# A minibinder against Cas2 from Methanosarcina siciliae

The binder covers two adjoining surfaces of the CRISPR-associated endoribonuclease Cas2. One is a helix face bearing acidic side chains, together with the short loop after it. The other is the C-terminal stretch, where a short helix leads into a largely hydrophobic strand. All structures and binding outcomes described here are computed predictions, and none has been measured in an experiment.

Target sequence: MFLWLVYDITDNNLRNRVSEKCLDFGLSRFQKSVFFGELDPEKMNGLADEIEQLLDHEERTEEDSVLLSPVCMACLGKRLVIGKDFNPETYAEKECLFIAE

Starting binder, 76 residues: GYFVMLFIMRKGGSAMIRLRIKDKNGKYVIKEDAENLKTEEKQKKVARELIEKVKNTKLSESIKNRIIKMLEKVIQ

Backbone model:
Amino acid sequence: MFLWLVYDITDNNLRNRVSEKCLDFGLSRFQKSVFFGELDPEKMNGLADEIEQLLDHEERTEEDSVLLSPVCMACLGKRLVIGKDFNPETYAEKECLFIAE
Amino acid sequence: GYFVMLFIMRKGGSAMIRLRIKDKNGKYVIKEDAENLKTEEKQKKVARELIEKVKNTKLSESIKNRIIKMLEKVIQ
Repeated sequence: MFLWLVYDITDNNLRNRVSEKCLDFGLSRFQKSVFFGELDPEKMNGLADEIEQLLDHEERTEEDSVLLSPVCMACLGKRLVIGKDFNPETYAEKECLFIAE
Repeated sequence: GYFVMLFIMRKGGSAMIRLRIKDKNGKYVIKEDAENLKTEEKQKKVARELIEKVKNTKLSESIKNRIIKMLEKVIQ
């Protein structure tokens, strides 16, 4: 399942912790606060749960938000990008290993 | 226990290699985010360095071998 993850978080430290969690789950940064990648539903839910736990924090504001949105390859093919783009087909040739010991 | 994420993408002669290993306390044992490795030489160098770092971890030999096997594909 491909997804966009987009966030708007006021506190710099909390924002960095969210971005590090995205990287821990194998998502790639597309923009400053935008990540893209492929996760199975269980990992997508796990990521959402961990982010929710991070946001249960005194430095969070009520204006803060995080969106995880599934996206299909057909919809990605219709994208319009002004400026730097990315190649979604690169993600189809990835190798990934997740292990919890 | 440890948490391991190894992520390798290769296209058009470029590659990205990300290896993140956290111990049971959530501390990074290895945190390598190698983006835009534009030459085969740079890709192999990073893969070799990561293999040596993995060998020096406290991970089980089974898990070390799985990680190393995947990194060796970049070198081969």

At the start, the binder's first strand pairs with the target backbone along the stretch from Glu95 to Glu101, and its second helix rests against that same stretch. Its second strand faces target Glu20, Leu23 and Asp24. Each candidate carries substitutions in the binder and is compared with the working design, the best design up to that point.

## The acidic contacts

The K22Q candidate is predicted to be a far worse binder than the starting design. Binder Lys22 forms a salt bridge with target Asp24, though it also lies near the like charge of target Lys21. Glutamine removes both attraction and repulsion, and the candidate has no reliable placement on the target, which suggests that the attraction matters more.

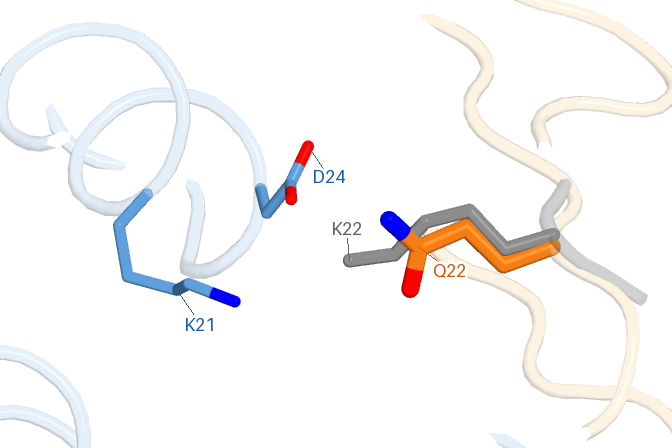
K22Q overlaid on the earlier pose, with the old side chain in gray, the new one in orange, and target Lys21 and Asp24 in blue. In every panel, a dashed line is a polar contact in that particular model; some don't hold up in repeat predictions, and the text doesn't count them.

Introduce K73Y, in the second helix, and predicted binding stays about the same. Binder Lys73 pairs with target Glu95, whereas tyrosine finds no lasting partner. This salt bridge appears dispensable, but nothing is gained, so the lysine stays.

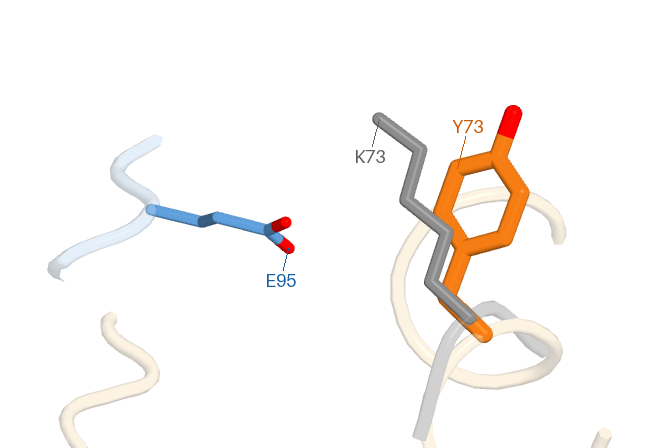
K73Y beside target Glu95.

## The binder's sheet and neighbouring loops

Introduced into the working design, M9N+R18E+K31Y produces a large loss in predicted binding. Binder Met9 rests against target Thr90, Tyr91 and Lys94, binder Arg18 touches target Leu23 and hydrogen-bonds to the Leu27 backbone, and binder Lys31 pairs with target Glu20. No dependable complex emerges. Removing positive charge and adding an acid near an acidic helix is a plausible cause, although the three effects cannot be separated.

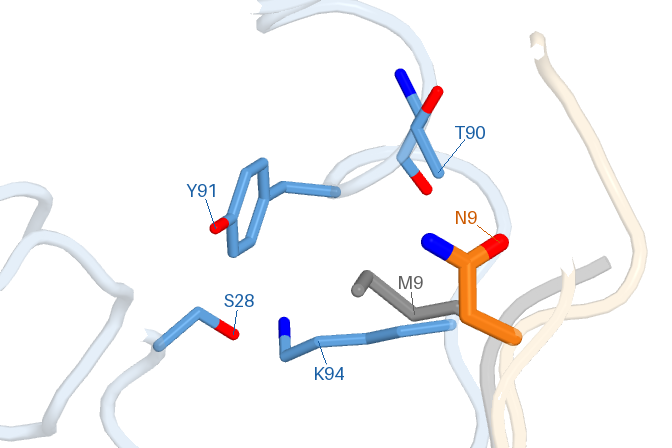
M9N overlaid on the earlier pose, with target Ser28, Thr90, Tyr91 and Lys94.

As far as predicted binding goes, F3L+L6V+R20M is strongly detrimental. Binder Phe3 only grazes the target, and binder Leu6 bonds to target Leu97 through its backbone. Binder Arg20 does much more, forming salt bridges with target Glu20 and Asp24 and lying against Leu23. Methionine cannot replace that charge, making it the leading suspect, but the candidate's placement is too uncertain to show new contacts.

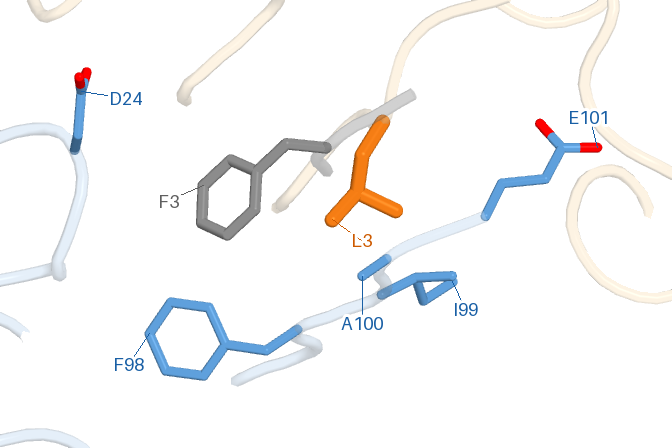
F3L overlaid on the earlier pose, with target Asp24 and Phe98 through Glu101.

Following V4I+M9L+R18M, the binder is expected to hold the target far less tightly. The first two substitutions keep hydrophobic side chains at positions facing target Ile99 and Tyr91. The third removes the group with which binder Arg18 bonds to the target's Leu27 backbone. That is the sharpest chemical change, though with no trustworthy pose, altered shape at the other sites cannot be excluded.

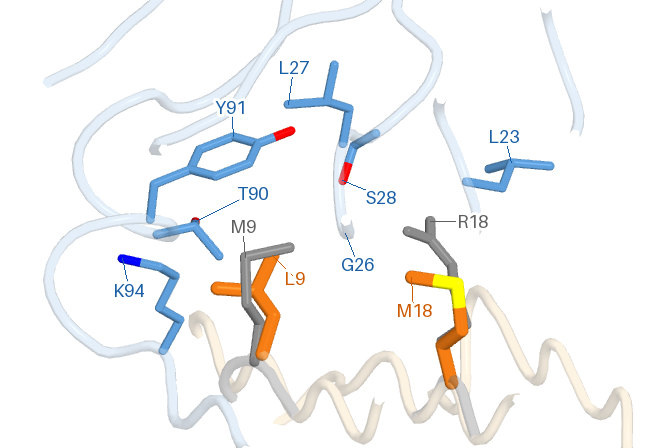
M9L and R18M overlaid on the earlier pose, with target residues including Leu23, Leu27, Thr90 and Tyr91.

The K11R candidate is modelled as about as good a binder as the working design. At the end of the first strand, binder Lys11 just brushes target Thr90, and arginine settles against it more fully. The added contact brings no evident benefit, and the substitution is not kept.

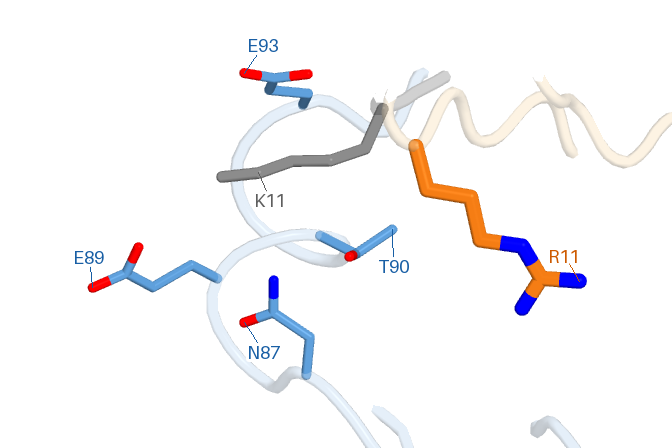
K11R with target Asn87, Glu89, Thr90 and Glu93.

Introduce R20Y and the result is a steep decline in predicted binding. Tyrosine cannot reproduce the salt bridges from binder Arg20 to target Glu20 and Asp24, and the binder no longer docks convincingly. This lone substitution supports the inference that the position needs a long, positively charged side chain.

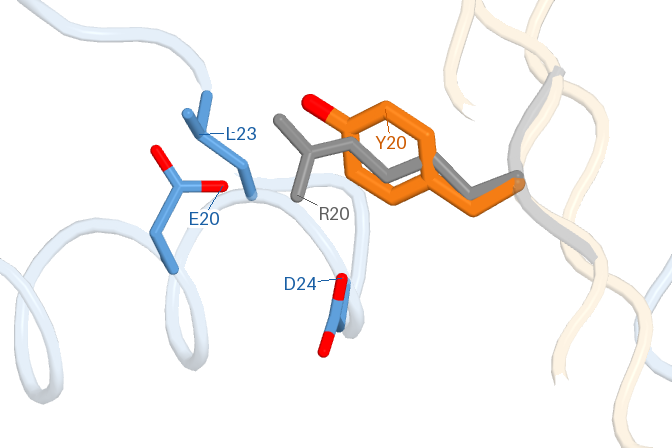
R20Y overlaid on the earlier pose, with target Glu20, Leu23 and Asp24.

In the working design, L6I produces essentially no net change in computed binding. Isoleucine, well suited to a strand, preserves the backbone hydrogen bonding to target Leu97 and adds side-chain contact with it. The pairing seems to accept either residue, and leucine remains.

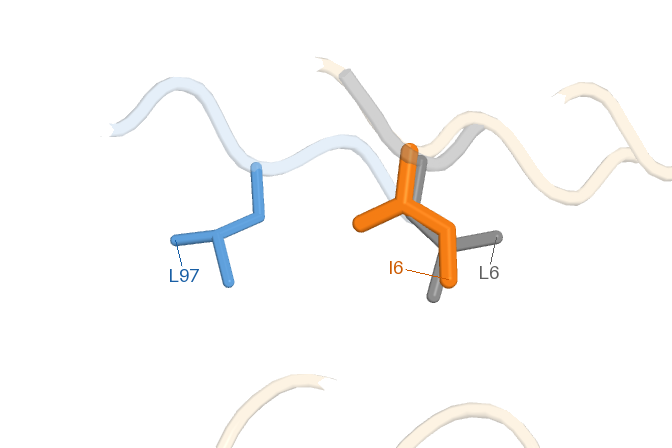
L6I beside target Leu97.

For predicted binding, G1Y+Y28K is detrimental. The binder's new Tyr1 leans on target Glu101, which glycine hardly reaches. Meanwhile, binder Tyr28 both covers and hydrogen-bonds to target Asp24, and the lysine replacing it makes no stable contact. That loss is the likelier cause, and it shows that a lysine near an acid need not form a salt bridge.

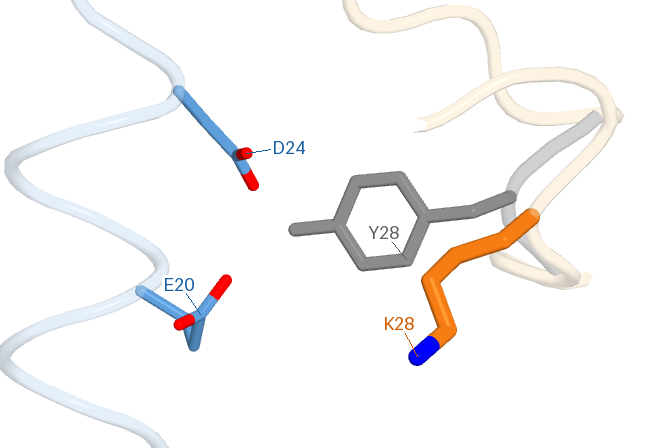
Y28K with target Glu20 and Asp24.

## Along the target's terminal strand

Following F7W+I67F, the binder is predicted to bind less tightly. Tryptophan keeps the contacts of binder Phe7 with target Lys94 and Cys96 and also reaches Tyr91. In the second helix, phenylalanine lies against target Leu97 and Ile99, where isoleucine only skims Leu97. The added contacts do not explain the decline, and the starting design remains the working design.

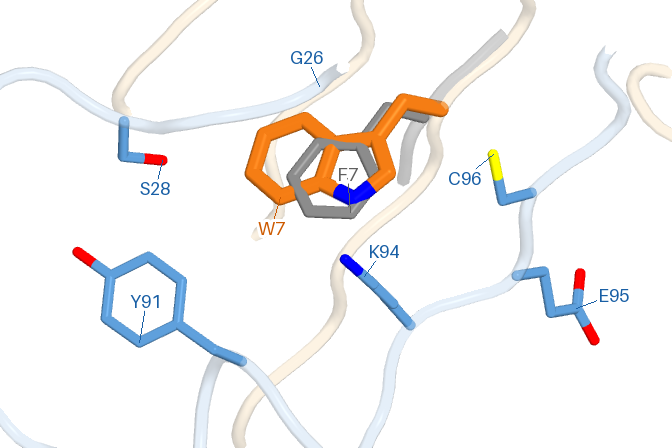
F7W with target residues including Tyr91, Lys94 and Cys96.

The F7K candidate is a better predicted binder than the working design. Lysine retains the contact with target Cys96 but leaves Lys94 for Gly26, touching it and hydrogen-bonding to its backbone. Binder Met5 gains contact with target Cys96, while binder Met9 loses target Lys94. The site seems to suit a slender chain whose tip can donate a hydrogen bond to the target's loop. F7K is carried forward.

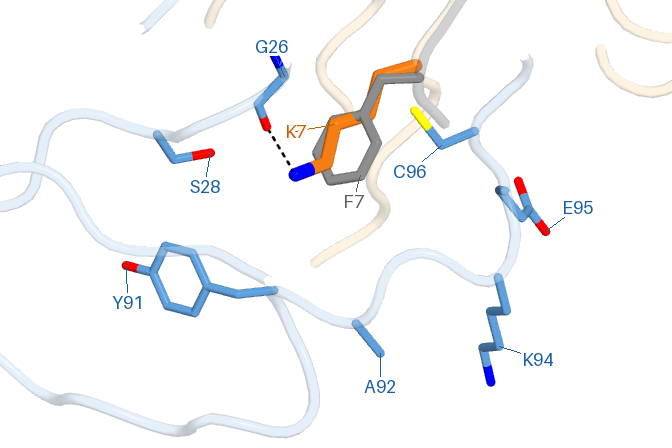
F7K with target residues including Gly26, Ser28, Lys94 and Cys96.

Introduce V4F+M9H+Y28R and modelled binding falls sharply. Phenylalanine maintains valine's contacts with target Ile99. Histidine trades methionine's packing against target Thr90 and Tyr91 for a hydrogen bond to the Thr90 backbone, and arginine replaces tyrosine's hold on target Asp24 with a salt bridge. Elsewhere, binder Ile8 loses its backbone pairing with target Glu95, and binder Ile63 loses target Ile99. The strand may be seated less well, though no single substitution can be blamed.

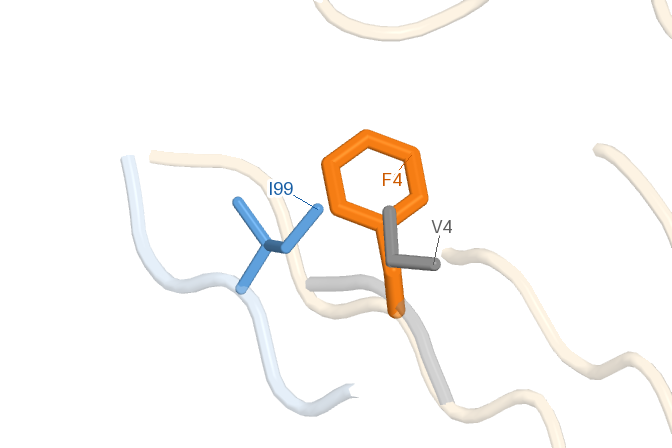
V4F beside target Ile99.

Placed in the working design, K7Y produces a loss in predicted binding. Tyrosine returns to target Lys94 and Cys96, much like the original phenylalanine, and gives up the hydrogen bond to target Gly26. Its hydroxyl apparently cannot stand in for the flexible amine, so binder Lys7 stays.

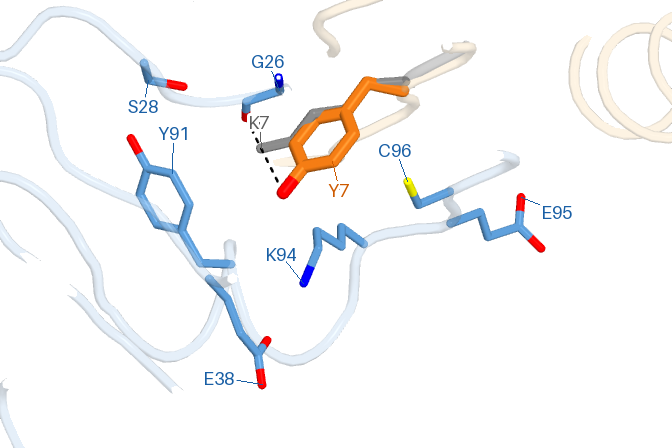
K7Y with target residues including Gly26, Ser28, Lys94 and Cys96.

As far as computed binding goes, I8Y+K11E+M70R is beneficial. Where binder Lys11 scarcely meets the target, glutamate lies against target Phe86 and Tyr91 and hydrogen-bonds to Tyr91 and the Asn87 backbone. Binder Arg70 rests on target Leu97, whereas methionine meets Glu95 and Cys96. Binder Tyr8 lacks isoleucine's backbone pairing with target Glu95, while binder Lys7 gains a hydrogen bond to target Ser28. The glutamate is an attractive explanation, but its effect is not isolated. All three substitutions join the working design.

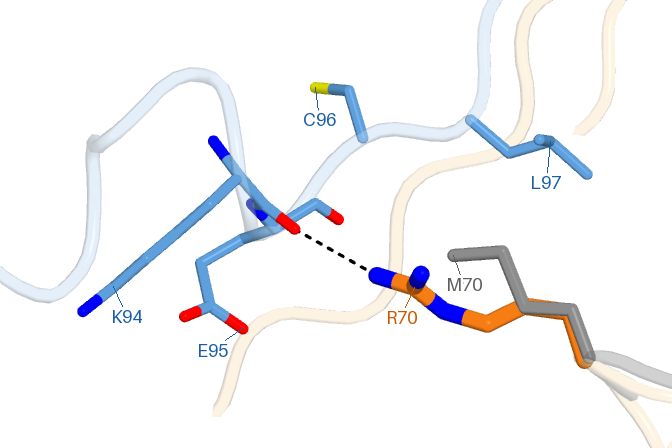
M70R with target Lys94, Glu95, Cys96 and Leu97.

Following L6P+E11D+R70H, the binder is expected to bind far less tightly. Proline has no backbone amide hydrogen, and although it touches target Lys94 and Glu95, the pairing with target Leu97 disappears. Binder Tyr2 takes over from Val4 as the backbone partner of target Ile99, suggesting a slipped strand register. The shorter binder Asp11 loses glutamate's contacts, while binder His70 keeps target Leu97 and bonds to Glu95. Both proline and aspartate could contribute, and the set is dropped.

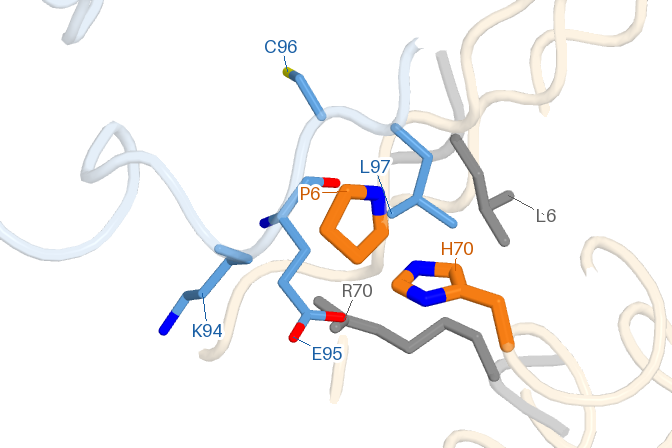
R70H and L6P with target Lys94, Glu95, Cys96 and Leu97.

## The target's helices

The K22R+K42E candidate is predicted to be a better binder than the working design. Binder Arg22 keeps the salt bridge to target Asp24 and adds one to Glu50, while still lying near target Lys21. Binder Phe3, Met5 and Lys7 gain contact with target Phe25, Asp24 and Gly26, respectively. Position 42, in the binder's first helix, has no persistent target contact with either side chain. Arginine's broader reach probably explains the gain, though an indirect effect of K42E is possible. Both are carried forward.

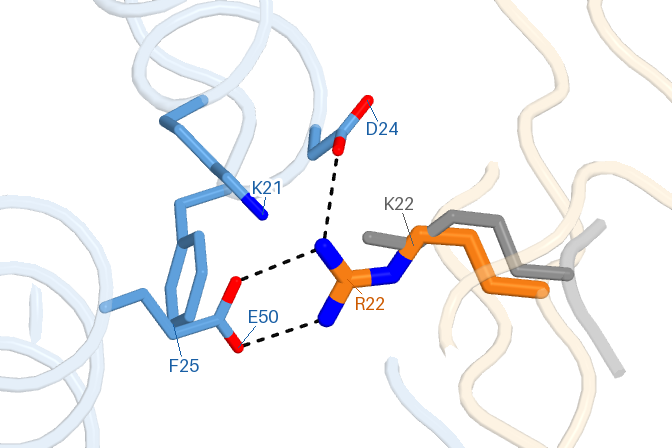
K22R with target Lys21, Asp24, Phe25 and Glu50.

Introduce E11K+R18V and what follows is a large decline in predicted binding. Binder Lys11 still hydrogen-bonds to target Tyr91 but lacks glutamate's packing against it. Valine loses everything binder Arg18 supplies, including hydrogen bonds to the backbone of target Leu23 and Leu27. Since earlier working designs accommodate lysine at position 11, R18V seems the costlier change, but it is not tested alone. Neither is kept.

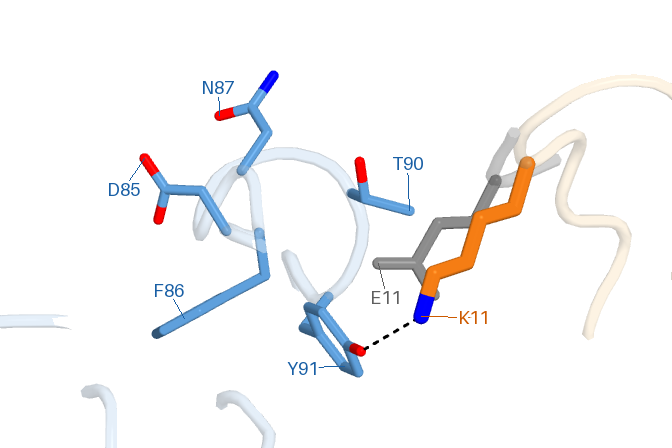
E11K with target Asp85, Phe86, Asn87, Thr90 and Tyr91.

## The whole interface

The best design overall carries F7K+I8Y+K11E+K22R+K42E+M70R and is predicted to bind far better than the start, with a confidently modelled interface.

Final sequence: GYFVMLKYMREGGSAMIRLRIRDKNGKYVIKEDAENLKTEEEQKKVARELIEKVKNTKLSESIKNRIIKRLEKVIQ

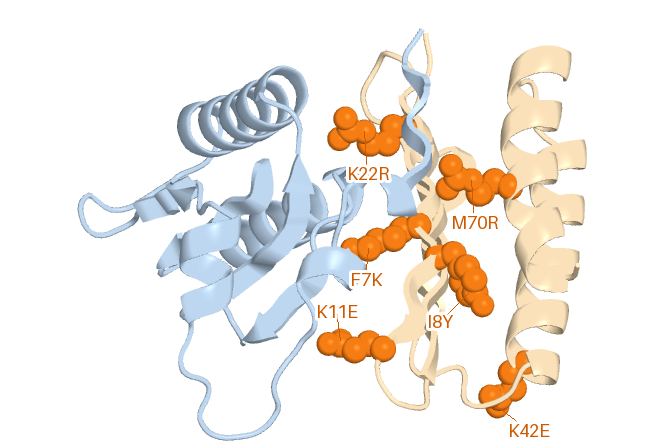
The final complex, with the target in pale blue, the binder in pale orange, and side chains that differ from the start as orange spheres.

Along the target's terminal strand, the predictions favor unbroken backbone pairing from binder Tyr2, Val4 and Leu6 to target Glu101, Ile99 and Leu97. Hydrophobic binder side chains at positions 3, 5 and 63 cover target Phe98 and Ile99. Near target Tyr91, the favored binder residues are Met9 and Glu11, although the evidence for both comes from combined substitutions.

Against the acidic helix and its loop, the predictions favor long, positively charged side chains with specific partners. Binder Arg20 pairs with target Glu20 and Asp24, binder Arg22 pairs with target Asp24 and Glu50, and binder Lys7 and Arg18 donate hydrogen bonds to the target backbone. Positive charge alone seems insufficient, since candidates replacing binder Tyr28 with lysine or arginine fare worse.

The predictions argue against uncharged residues at binder positions 20 and 22 and aromatic rings at position 7. With less certainty, they also argue against replacing binder Arg18 or putting proline in the pairing strand.